# Fitting an antibody to a charged face of janus-B

Charged side chains are comfortable in water, so a binder that covers them must replace the solvent it displaces. The site considered here, on sex-regulated protein janus-B (janB) of Drosophila pseudoobscura pseudoobscura, poses this problem with both signs of charge: lysines and an arginine lie among acidic residues on its strands and loops. All structures and binding effects described here are predicted by computation, and none is measured.

Target sequence: MKILNCFSLIGQCAKPILRTYTSPAADLLKLPRVDIKEGKLRYLLLSVYIHGETKHARTVVRGWNTDSHDDIYYKNVRAMEKLGLCTKCLGGGKMDNDESARKIKIHGSCKTFGAANHHKTKEILLSSSKYKNFNITVKK

Starting antibody Fv: VH: EVQLVESGGGLVKPGGSLRLSCAASGFTFSDYSMSWVRQTPEKRLEWVAHISDGGSHTYFPDSVQGRFTISRDNAKNSLYLQMNSLRAEDTAVYYCARYEWGELEAFDYWGQGTTVTVSS VL: DIVMTQTPLSLSVTPGQPASISCKSSQSLLDSDGKTYLNWYLQKPGQSPQLLIYEVSNRFSGVPDRFSGSGSGTDFTLKISRVEAEDVGVYYCMQSEHFPWTFGGGTKVEIK

In silico complex, binder last:
């Protein structure tokens, strides 16, 4: 049922198509730190890393409409595994992203993964060029 | 202390237009998303429009989509509902309601309502 | 759209006796955050609706403890442990989990 396979570098060398154009290290560096939609969202804080190499993990924010937290996780895990990358969820929550007003509110949790560190999420958002001038608040 | 006061209701013919207003006081209006909820003559409650606290995201059920527009002026503490192409089934008492995002996810304060009658 | 079905349509209750109102949703109201977004409102005669219960069982500020909510998934109940004259009116359940947000058809509570 689950396809969470972190063995890309172990004994399985018959699938060169995954590696013909990029390496996992290059793909990790190219990952957007922030990928969130507008409006009322569920979000996850994710640690993404090369299989077996956790020292260089990137922390990313993913916030999508209409999906459950588990659906966001599954889709991201699947996408990262196609790039040769592993994913660990650091928790979740909810956002209201009002881009015209340059305002984001963050709150809540995910049942499966618990509450994200919303202040870390805020730091990541403010470090991005798109959201650096937004009014971002963490609600209780 | 929270007050919501609707105005602009009246009698209008089918196909006509009407603009409702809601004046808010007693709270920081720009911190809250807002809705219009209507009550039909049969006493059924229907949510008809929602707007984010910054005003950039609006939501509608299919029954009014394309006919109703919701807006707000945070500097004037005012919420508006523009109703076009009105039909007999739009006859209702229209309430302005404050929505508490996050913890409650509910309409915590309602106005007294304004009556819209759509009749030949 | 999620259909919210309330039963009974009306109740006639002797003062001091309990009342129980059922609300059933056509789909689960459980969010992936672990909360269930089911609310109850009371509309007293001549008044606008007022919030009683949020998130199934939490009483809103100022609501007496004779009101209690329970349920999960698709089945919910509002109970009034001892009905008082001021409790007369129409009770509505409402879901805020899925757009469009929808209300139950209402349950009228009267004193006999």

The prefixes H: and L: mark the antibody's heavy and light chains, and unprefixed residues belong to the target. Numbering is sequential along each chain. Each mutant is compared with the parent sequence, the best design at that point.

## The heavy-chain side of the interface

The edit H:p.His50Phe makes the antibody less likely to bind, by the model. H:His50, in CDR-H2, has no lasting contact with the target, yet with phenylalanine there the complex cannot be placed reliably. The contacts do not explain this loss.

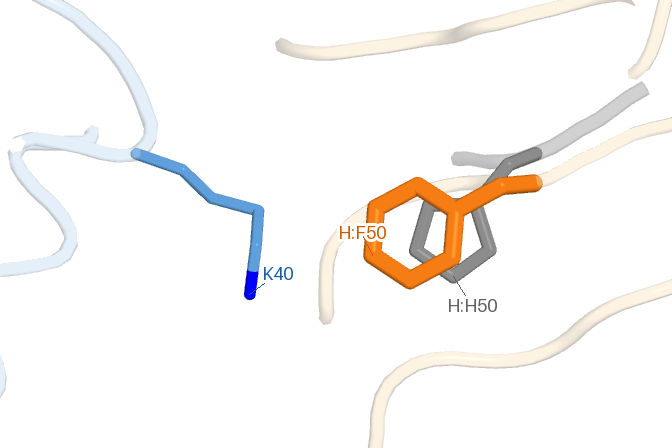
H:p.His50Phe is shown near Lys40, with the old side chain gray, the new one orange and target residues blue. In every panel, a dashed line is a polar contact in that particular model; the discussion ignores those that don't recur across predictions.

With H:p.Trp101Asn, in CDR-H3, the predicted likelihood of binding also falls. The tryptophan lies against Lys94, Met95, Asp96, Lys105, Ile106, His107 and Lys139, and its backbone hydrogen-bonds to Lys139. The mutant has no dependable binding geometry, probably because a small amide cannot cover the strands as an indole does.

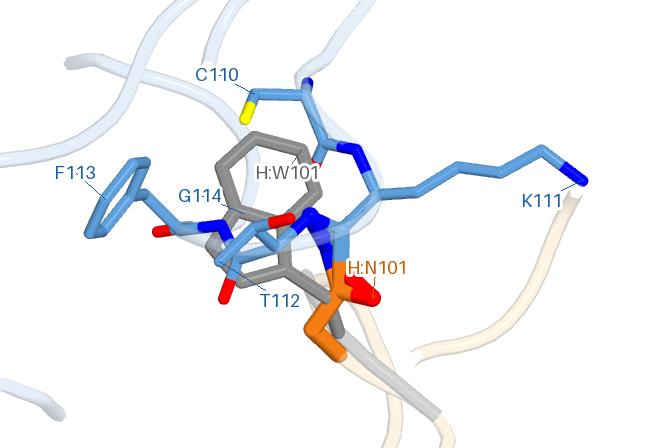
H:p.Trp101Asn is shown with the parent overlaid on the mutant's pose, beside target residues Cys110 to Gly114.

The mutant H:p.Gly54His is less likely to bind, according to the model. In the parent sequence, this CDR-H2 glycine hydrogen-bonds through its backbone to Asp98, whereas histidine leaves the docking uncertain. A rigid ring may be hard to accommodate here.

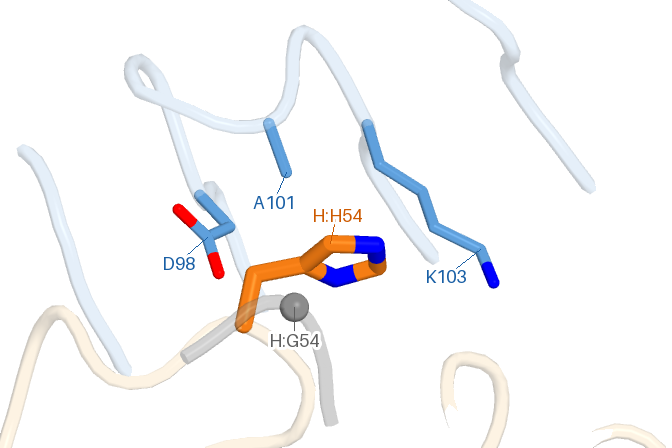
H:p.Gly54His is shown with Asp98, Ala101 and Lys103.

H:p.His50Tyr makes binding far more likely in the model and is carried forward. Unlike histidine, tyrosine rests against Lys40. Nearby, H:Ser56 gains a hydrogen bond to Glu38 and contact with Asp98, while H:His57 gains a hydrogen bond to Asp96. The contrast with phenylalanine suggests that the hydroxyl matters, although no specific partner for it is evident.

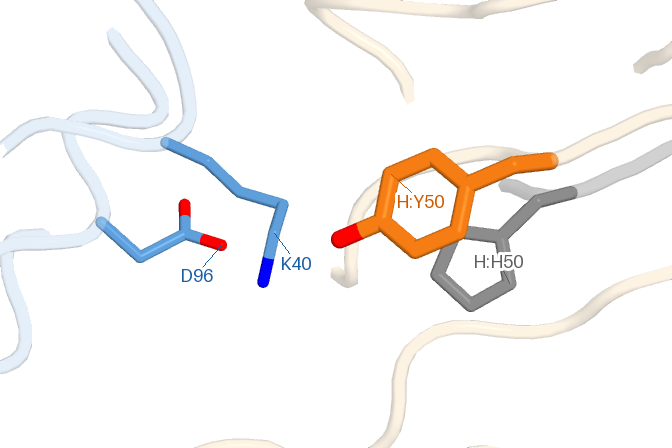
H:p.His50Tyr is shown with Lys40 and Asp96.

H:p.Gly54Met leaves the modelled chance of binding about the same, so glycine stays. Contact with Ala101 replaces the backbone bond to Asp98. Neighbouring residues gain hydrogen bonds to Ser100 and Glu38, but H:Ser52 loses its bond to Asp98, and H:Ser30 and H:Asp31 release Lys103. Flexible methionine may fit where histidine does not, with gains and losses roughly cancelling.

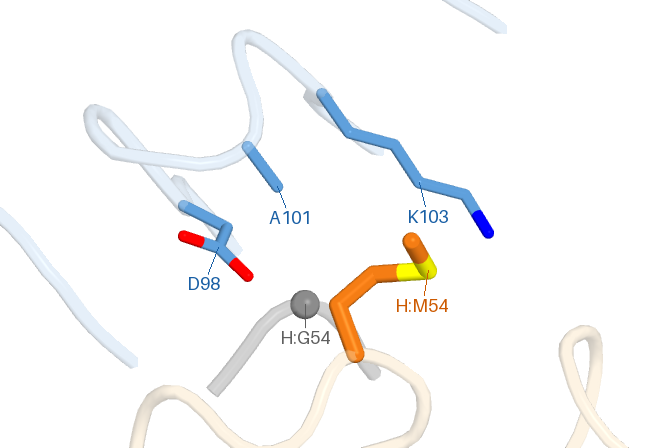
H:p.Gly54Met is shown with Asp98, Ala101 and Lys103.

After H:p.Tyr99Ser, in CDR-H3, the model finds the antibody far less likely to bind. The tyrosine only grazes Lys40, yet the serine mutant yields no well-defined complex. So slight a contact hardly explains the effect, and the ring may instead support the antibody's own loops.

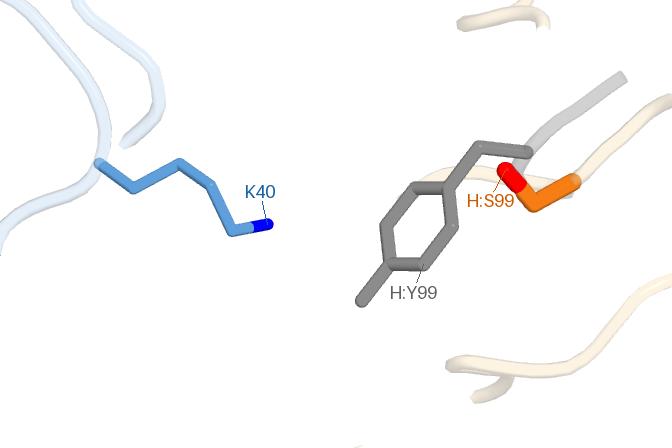
H:p.Tyr99Ser is shown with Lys40.

The CDR-H2 edit H:p.Asp53Trp lowers the computed likelihood of binding. Aspartate forms salt bridges with Lys103 and Lys105. Tryptophan trades them for a hydrogen bond to Asp96 and packing across Asp96, Asp98, Ala101 and both lysines. Backbone hydrogen bonds rearrange around it, and L:Phe99 loses contact with Lys40, suggesting that the bulky indole shifts the wider interface.

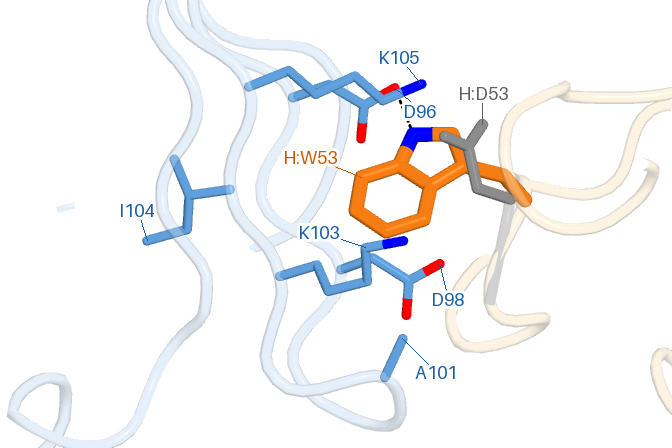
H:p.Asp53Trp is shown with Asp96, Asp98, Ala101, Lys103 and Lys105.

H:p.Asp53Tyr is more likely to bind, by the model, and becomes the parent sequence. Tyrosine also gives up the salt bridges and covers the same residues as tryptophan, but it hydrogen-bonds to the backbones of Asp96 and Lys103. As with tryptophan, H:Asp31 gains a backbone bond to Lys105 and H:Ser30 loses one to Lys103. A smaller ring anchored to the target's main chain plausibly makes the difference.

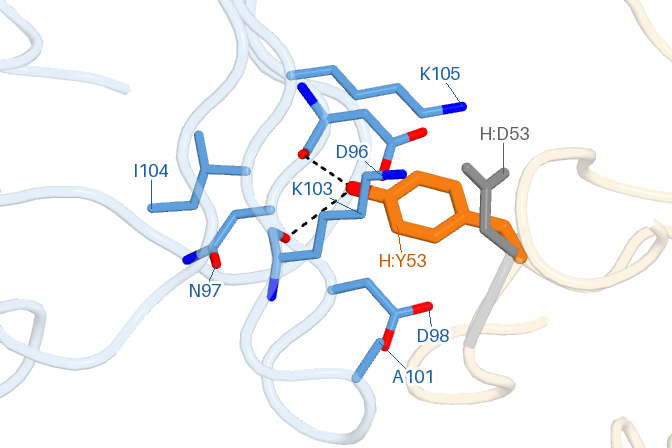
H:p.Asp53Tyr is shown with Asp96, Asp98, Ala101, Lys103 and Lys105.

## CDR-L1 and the edge of CDR-H2

For L:p.Ser32Ala, in CDR-L1, binding is predicted to be far less likely. The serine nestles against Ser68 and His69, hydrogen-bonds to Arg42 and His69, and pairs its backbone with that of Lys111. Alanine removes only the hydroxyl, yet no trustworthy arrangement remains, which points to that group's hydrogen bonds as an anchor.

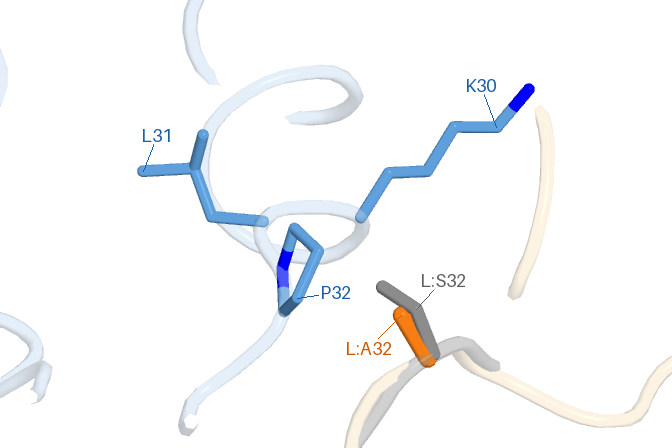
L:p.Ser32Ala is shown with the parent overlaid on the mutant's pose, beside target residues Lys30, Leu31 and Pro32.

The model rates H:p.His57Lys about as likely to bind as the parent sequence, and the edit is not kept. This CDR-H2 histidine touches Gly39 and Asp98 and hydrogen-bonds to Asp96, while lysine lies along Glu38 and Gly39. A positive charge in these acidic surroundings may offset the lost bond.

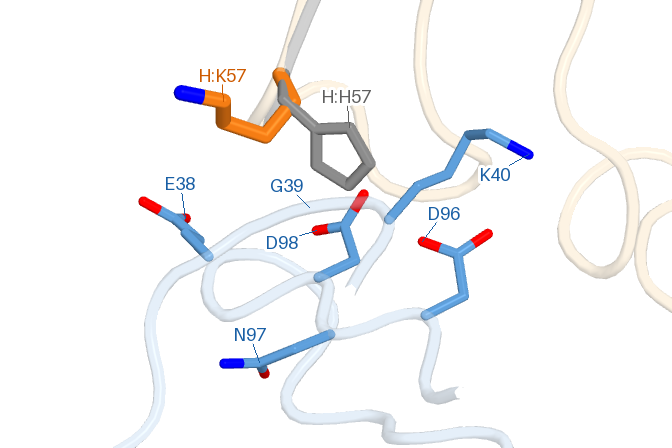
H:p.His57Lys is shown with Glu38, Gly39, Asp96 and Asp98.

H:p.His57Glu gives a mutant far less likely to bind in the model. Histidine's contacts with Gly39, Asp96 and Asp98 give way to an unresolved interface. Since lysine is tolerated, repulsion from Glu38, Asp96 and Asp98 is a likelier cause than loss of the ring.

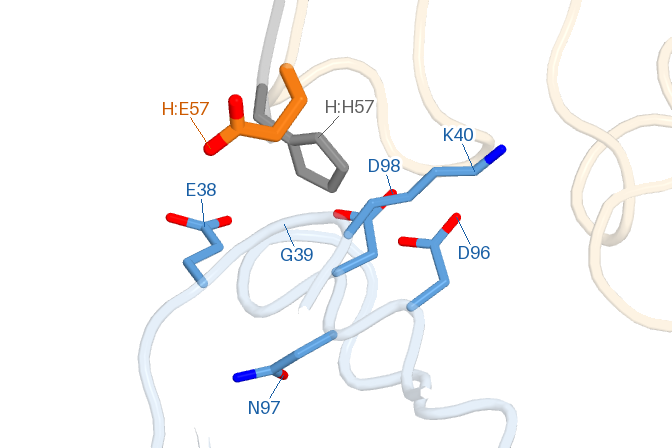
H:p.His57Glu is shown with Glu38, Gly39, Asp96 and Asp98.

In CDR-L1, L:p.Asp33Tyr sharply reduces the predicted likelihood of binding. The aspartate sits against Lys94 in a salt bridge, whereas the tyrosine mutant has no convincing placement. Lost charge, added bulk or both could be responsible.

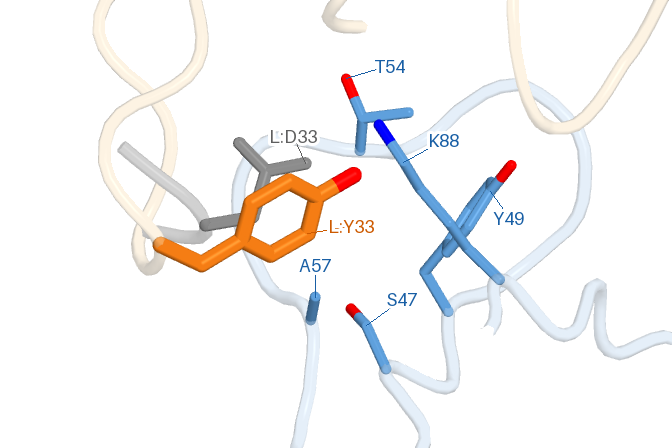
L:p.Asp33Tyr is shown with the parent overlaid on the mutant's pose, beside target residues Ser47, Tyr49, Thr54, Ala57 and Lys88.

With H:p.His57Tyr, the antibody is more likely to bind, by the model, and the edit joins the parent sequence. Tyrosine keeps histidine's contact with Gly39 and its hydrogen bond to Asp96, but no longer touches Asp98. H:Ser56 exchanges a hydrogen bond to Asp98 for bonds to Ser100, and L:Ser32 loses its bond to Arg42. The gain may come from a reseated CDR-H2, though these mixed changes leave the cause open.

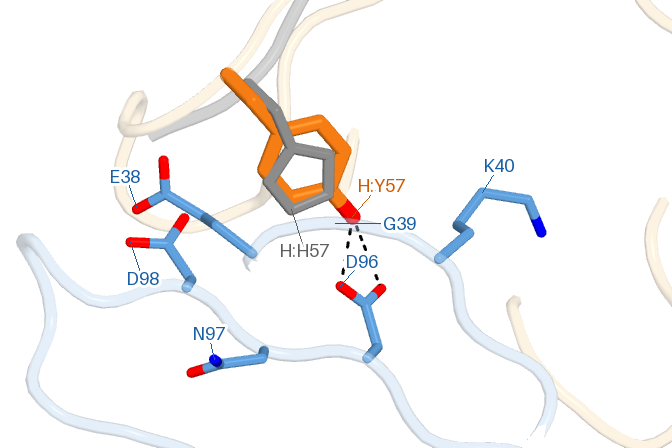
H:p.His57Tyr is shown with Glu38, Gly39, Asp96 and Asp98.

L:p.Asp31Ile makes modelled binding less likely, so aspartate is retained. Its carboxylate bridges Arg42 and Lys94, while isoleucine merely brushes Arg42. The salt bridges from L:Asp33 to Lys94 and from L:Glu97 to Arg42 also disappear. H:Glu105 picks up Lys94, but apparently cannot make up for the disrupted network.

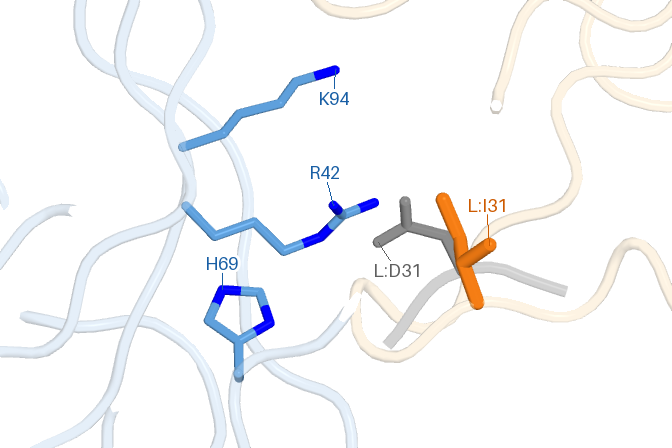
L:p.Asp31Ile is shown with Arg42, His69 and Lys94.

## The interface as a whole

The highest-ranked design combines H:p.His50Tyr, H:p.Asp53Tyr and H:p.His57Tyr. By the model, it is far more likely to bind than the starting antibody, and its interface is predicted with confidence.

Final sequence: VH: EVQLVESGGGLVKPGGSLRLSCAASGFTFSDYSMSWVRQTPEKRLEWVAYISYGGSYTYFPDSVQGRFTISRDNAKNSLYLQMNSLRAEDTAVYYCARYEWGELEAFDYWGQGTTVTVSS VL: DIVMTQTPLSLSVTPGQPASISCKSSQSLLDSDGKTYLNWYLQKPGQSPQLLIYEVSNRFSGVPDRFSGSGSGTDFTLKISRVEAEDVGVYYCMQSEHFPWTFGGGTKVEIK

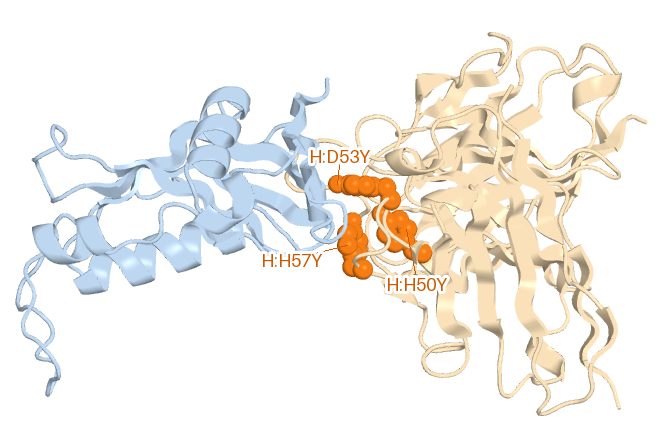
The final complex is shown with the target pale blue, the antibody pale orange and side chains that differ from the start as orange spheres.

The predictions favor aromatic side chains that also carry a polar group on the heavy-chain side. H:Trp101 covers the strands around Met95 and Ile106, H:Tyr53 reaches the backbones of Asp96 and Lys103, and H:Tyr57 bonds to Asp96. H:Tyr99 hydrogen-bonds to Lys40 in the final complex, and H:Tyr50 is preferred even though its own contact with Lys40 does not persist. On the light chain, they favor small polar partners: L:Asp31 and L:Asp33 at the basic patch of Arg42 and Lys94, and the L:Ser32 hydroxyl at His69.

They disfavor shrinking the CDR-H3 aromatics, replacing those CDR-L1 residues with less polar ones, or putting an acid at H:57. Nor will just any ring serve: phenylalanine at H:50, tryptophan at H:53 and histidine in place of H:Gly54 each lower the predicted likelihood of binding.